# A nanobody against a phage gp6-like head-tail connector protein

The nanobody covers a largely helical surface of the phage gp6-like head-tail connector protein, where leucine, isoleucine and alanine side chains lie among lysines, beside a charged loop. All structures and binding effects described here are computed predictions, not laboratory measurements.

Target sequence: MLELIKGKLKIDGNEEDTVIQLLIDGAKEALLGSGVPESEKALYKIAVITHVLLNYENQDKSLNVPALKQSLEITILQLRDYNNGDNHESK

Starting nanobody: QVQLVESGGGLVQAGGSLRLSCAASGISVSTYELAWYRQDPGKQRALVARIETDGSTEYDDSVKGRFTISRDNAKNTVHLQMNSLKPEDTAVYYCNAANIELIEVYWGQGTQVTVSS

Co-folded model of the target and the binder:
């Protein structure tokens, strides 16, 4: 995950590794707070990566920020684990 | 234009079988994780089965031993063999393709599966 994110951000070397790892960890915490628990699903890993890309202080014009924001929002809605029975308890 | 098109849904008696198929165009599925999700009315989509690029599989506990996911990279398809169907398997089933390295996610339009008791 770290090396893929560095590639997308066009970062060479290891100077940013600690910051990017903190952003990865922060993305997992933010997703959990949004109702998305950690998993091995590709959708989850994509949500983490997208969250990091959006929150890295990167002004690189090659990133399509509006498209990444939209993708993250849709992915959260597909991954969200509403409390079990939220829709089942509509009675 | 990437398209995932599901087929093989319908009405079936409890204890029966269905085979869902998903045909992809605009991508080669060989580099994508493929999955089937289900959606009940008023609920978020839930994973039913997924198959990784190396053929490794994961199933929801409720379908283990009854459902089998498979991929055919040469035909650009993913399938869900659904055996010993139960009324609780009734849902709309969605095909999903995801590539972590490309940061790509695609969904089909869904196919209805209805299991009568």
């Amino acid at each position: 995950m770290l090396e893929l994110i560095k590639g997308k951000l066009k970062i060479d070397g290891n100077e940013e590794d600690t910051v990017i790892q903190l952003l990865i960890d922060g993305a997992k915490e933010a997703l959990l707070g949004s109702g998305v628990p950690e998993s091995e699903k590709a959708l989850y890993k994509i949500a983490v990566i997208t969250h990091v890309l959006l929150n890295y202080e990167n002004q690189d014009k090659s990133l399509n920020v509006p498209a990444l924001k939209q993708s993250l929002e849709i992915t959260i809605l597909q991954l969200r684990d509403y409390n079990n029975g939220d829709n089942h308890e509509s009675k | 234009q990437v398209q995932l098109v599901e087929s093989g849904g319908g009405l079936v008696q409890a204890g029966g079988s269905l085979r869902l198929s998903c045909a992809a165009s605009g991508i080669s599925v060989s580099t994508y994780e493929l999955a089937w999700y289900r959606q009940d009315p008023g609920k978020q989509r839930a994973l039913v089965a997924r198959i990784e690029t190396d053929g490794s599989t994961e199933y929801d506990d409720s379908v283990k031993g009854r459902f089998t996911i498979s991929r055919d990279n040469a035909k650009n398809t993913v399938h869900l063999q659904m055996n010993s169907l139960k009324p609780e398997d009734t849902a709309v089933y969605y095909c999903n393709a995801a590539n972590i390295e490309l940061i790509e996610v695609y969904w089909g339009q869904g196919t209805q599966v209805t299991v009568s008791s």

Residues are numbered sequentially along each chain, without an antibody numbering scheme.

## 1. What does E33->D do?

In the binder's CDR1, E33 rests against target A42 and hydrogen-bonds to its backbone. Predicted affinity decreases sharply. The mutant has no reliable pose, perhaps because aspartate, one carbon shorter, cannot reach that backbone.

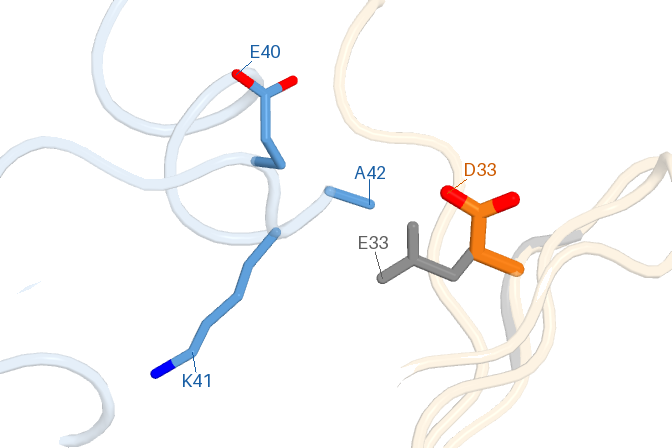
E33->D on the earlier pose near target E40, K41 and A42, with the old side chain gray, the new one orange and target residues blue. In every panel, a dashed line is a polar contact in that particular model; the discussion ignores those that don't recur across predictions.

## 2. How does N99->D/I100->L fare?

In CDR3, N99 grazes target I46, while I100 lies against target A42 and K45. The mutant ranks far worse than the start. Its placement is uncertain, and either the added charge or the altered branching could be responsible.

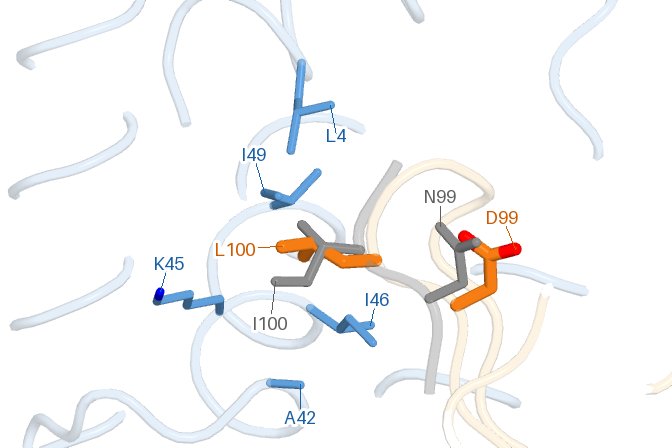
N99->D/I100->L with target A42, K45 and I46.

## 3. What follows from I103->L?

CDR3 residue I103 touches target K8 and I49. This mutant is predicted to bind more tightly and becomes the best design so far. L103 keeps both contacts and adds target I46, although binder E101 loses touch with target L4. Leucine branches farther from the backbone, which may fit this hydrophobic patch better.

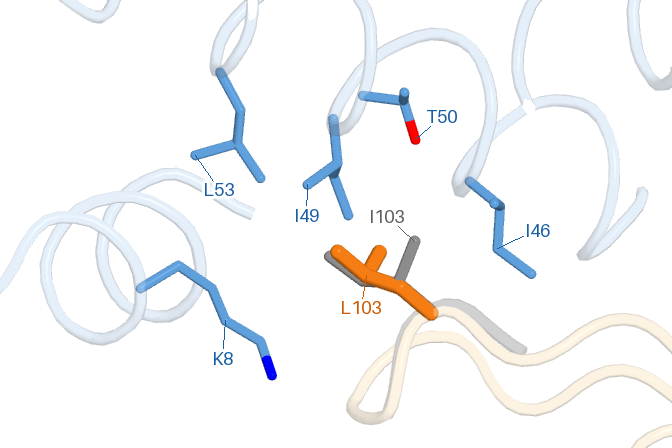
I103->L among target K8, I46 and I49.

## 4. What happens with T31->D/I100->V?

T31 in CDR1 has no lasting target contact, and binder I100 meets target A42 and K45. Predicted affinity increases, so both mutations are carried forward with L103. D31 makes no steady contact either. V100 holds A42 and K45 and adds target I46, while binder E101 regains target L4. The smaller valine may let the loop settle closer, though this pair cannot assign credit.

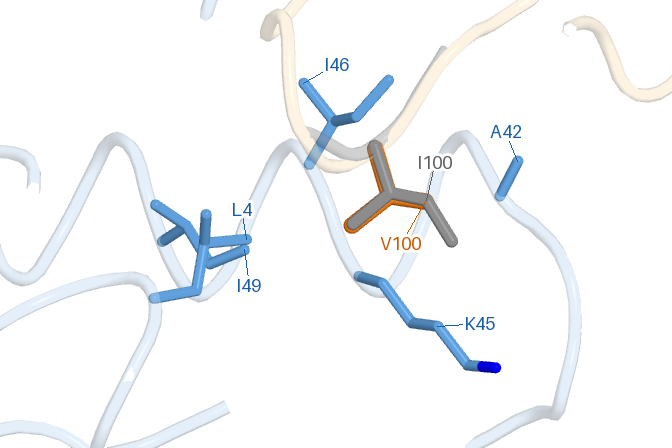
I100->V beside target A42, K45 and I46.

## 5. What if V100->I is made alone?

Binder V100 sits against target A42, K45 and I46. Restoring isoleucine ranks far worse than the best design so far. I100 touches the same residues, so the contacts do not explain the drop. Because D31 stays, the comparison isolates a preference for valine, possibly reflecting limited room.

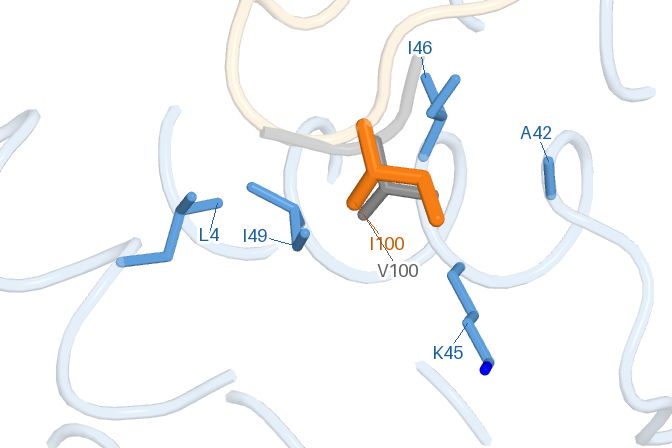
V100->I beside target A42, K45 and I46.

## 6. Where does N96->Q/L102->F rank?

Both CDR3 residues make only glancing contact, N96 with target L43 and L102 with target K8. The pair is expected to hurt binding greatly. No dependable pose emerges. Both side chains grow, so crowding at either is plausible.

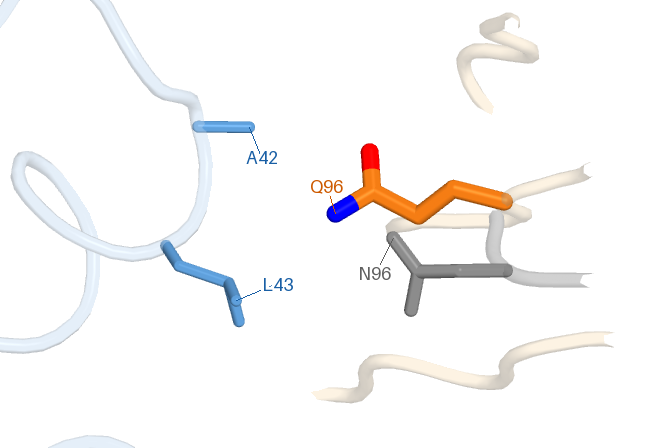
N96->Q near target A42 and L43.

## 7. What comes of E101->A/L103->F?

Binder E101 touches target L4 and makes a backbone hydrogen bond to K8, while binder L103 nestles among target K8, I46 and I49. Predicted affinity decreases steeply, and the mutant cannot be placed with confidence. Alanine may give up useful packing, or phenylalanine may be too bulky.

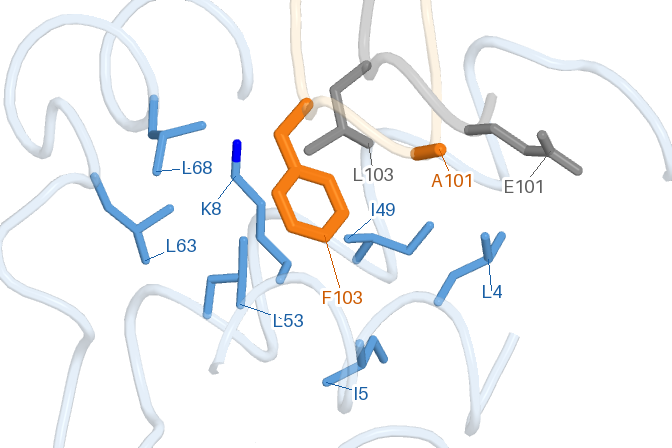
E101->A/L103->F with target L4, K8 and I49.

## 8. How does R50->E/N96->Y compare?

R50 in CDR2 lies along target E40 and K41, and binder N96 brushes target L43. The mutant is predicted to bind far more weakly. In a shifted pose, Y96 presses on L43, but E50 has no steady partner. Binder E33 loses its packing and hydrogen bond with target A42, and binder W107 leaves L43. Repulsion between E50 and target E40, or the tyrosine's bulk, could drive the shift.

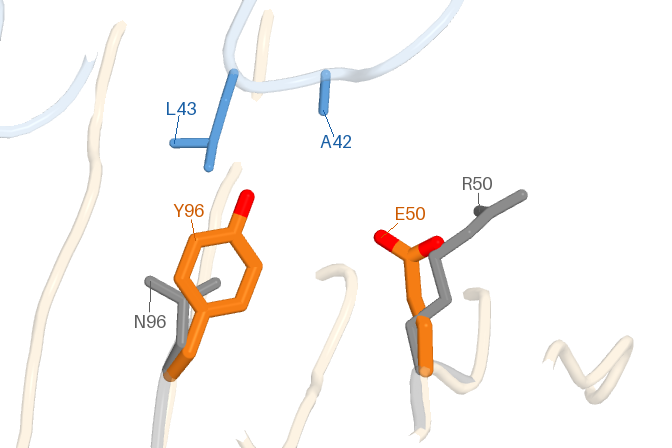
R50->E/N96->Y near target A42 and L43, with the old binder laid onto the new pose.

## 9. What is the effect of R50->S/L102->F?

Binder R50 contacts target E40 and K41, while binder L102 skims target K8. The mutant ranks worse. S50 hydrogen-bonds to K41, which also gains a salt bridge from binder E58. F102 still only skims K8, and binder E101 loses target L4. The new polar contacts may not repay the lost packing, though neither mutation is isolated.

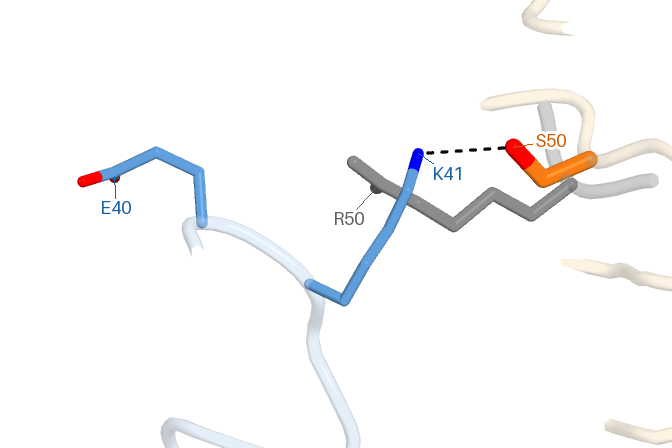
R50->S beside target E40 and K41.

## 10. What does N99->I change?

Binder N99 has only a light contact with target I46. Predicted affinity decreases greatly, leaving no trustworthy pose. So slight a contact does not explain this; asparagine may instead support the shape of CDR3.

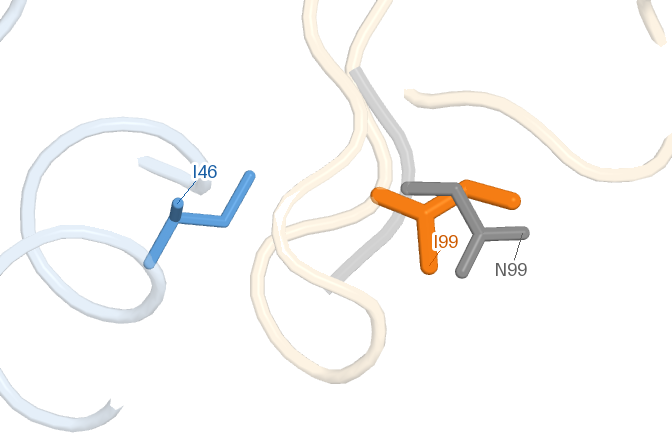
N99->I near target I46, laid onto the earlier pose.

## 11. How does V100->K/L103->F turn out?

Binder V100 contacts target A42, K45 and I46, and binder L103 contacts target K8, I46 and I49. This mutant ranks far worse, and its binding mode is unresolved. Lysine brings length and positive charge near K45, while phenylalanine may again crowd the helices.

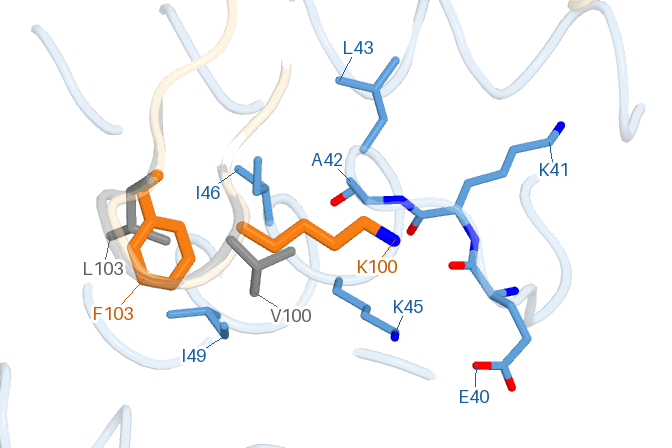
V100->K/L103->F on the earlier pose, with target A42, K45, I46 and I49.

## 12. What about D54->E/S56->R?

Neither CDR2 residue touches the target consistently. The mutant is predicted to bind more tightly, and both mutations join the best design so far. R56 forms a salt bridge with target E40, while E54 has no steady target contact. The new charge pair is the likely reason, although the mutations are not tested separately.

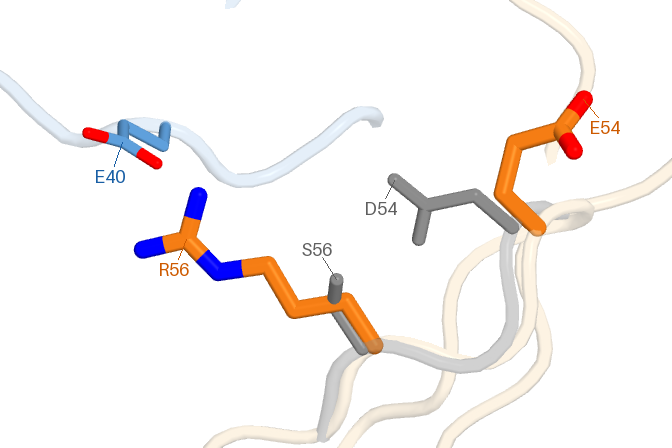
D54->E/S56->R with target E40.

## 13. How does E33->M fare?

Binder E33 still lies on target A42 and hydrogen-bonds to its backbone. The mutation is expected to hurt binding badly, and no convincing pose is found. Methionine has similar length but lacks the carboxylate. Together with the aspartate result, this suggests that both reach and hydrogen bonding matter.

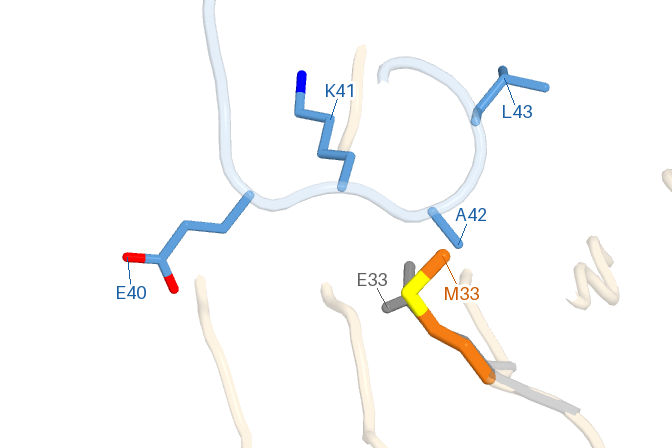
E33->M on the earlier pose, near target E40, K41, A42 and L43.

## 14. What happens with R50->Y/R56->N?

In the best design so far, both binder arginines form salt bridges with target E40, and R50 also rests against E40 and K41. Predicted affinity decreases sharply. Y50 touches K41 and hydrogen-bonds to the backbone of target A42, while N56 has no lasting contact. Binder Q44 gains contact with target L77, and binder E58 pairs with K41. These gains apparently cannot replace the bridges to E40.

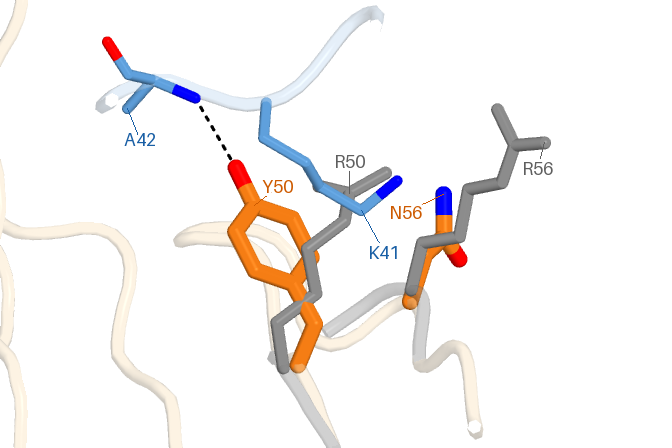
R50->Y/R56->N near target K41 and A42, with the old binder laid onto the new pose.

## 15. What does L102->Q do?

Binder L102 only grazes target K8. Predicted affinity is essentially unchanged, and leucine is retained. Q102 grazes K8 too, suggesting that this side chain contributes little to the interface.

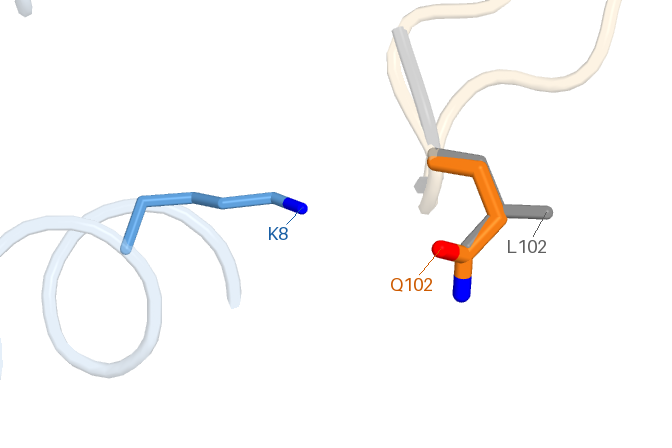
L102->Q beside target K8, with the old binder laid onto the new pose.

## 16. Where does V100->L/E101->K rank?

Binder V100 meets target A42, K45 and I46, while binder E101 touches target L4 and makes a backbone hydrogen bond to K8. The mutant ranks far worse. It adopts a different pose, with L100 against target S34, I76 and L77, and K101 in a salt bridge with target E73. A larger residue at 100, or a positive charge near the target's lysines, may disfavor the original fit.

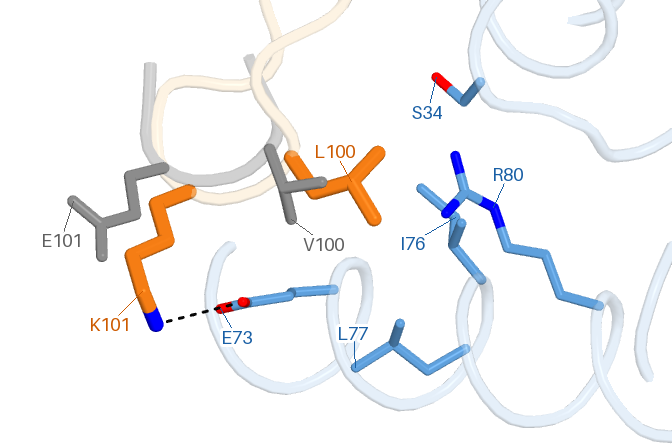
V100->L/E101->K with target S34, E73, I76 and L77, with the old binder laid onto the new pose.

## Which design ranks best overall?

Mutant 12, carrying T31->D/D54->E/S56->R/I100->V/I103->L, ranks far better than the start and has a confidently predicted interface.

Final nanobody: QVQLVESGGGLVQAGGSLRLSCAASGISVSDYELAWYRQDPGKQRALVARIETEGRTEYDDSVKGRFTISRDNAKNTVHLQMNSLKPEDTAVYYCNAANVELLEVYWGQGTQVTVSS

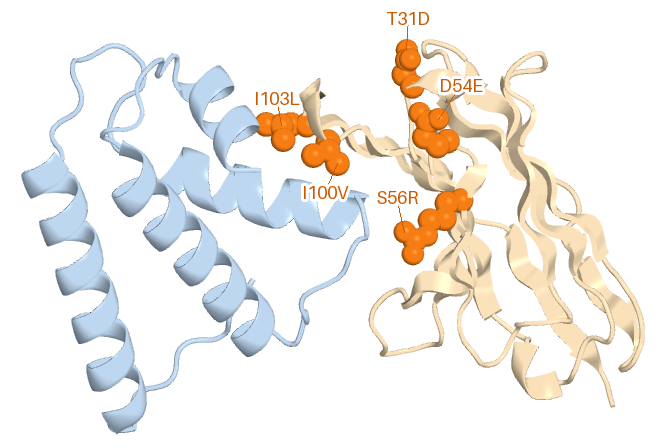
The final complex, with the target pale blue, the binder pale orange and side chains that differ from the start as orange spheres.

## What does this target want from a binder?

The predictions favor closely fitted aliphatic side chains in CDR3: valine at 100 against target A42, K45 and I46, and leucine at 103 against target K8, I46 and I49. Binder Y37, V105 and W107 cover target L43, and binder L47 meets target K41, though none of these is varied.

Among polar residues, they favor glutamate at binder position 33 to reach the backbone of target A42, and arginines at 50 and 56 to pair with target E40. Binder E101, against target L4 and K8, looks worth keeping, although it is only changed alongside other residues. Position 102 accepts leucine or glutamine.

The predictions argue against aspartate or methionine at 33 and isoleucine at 99 or 100. Paired mutations also caution, less conclusively, against larger residues at 96, leucine or lysine at 100, phenylalanine at 102 or 103, and giving up the arginines that face target E40.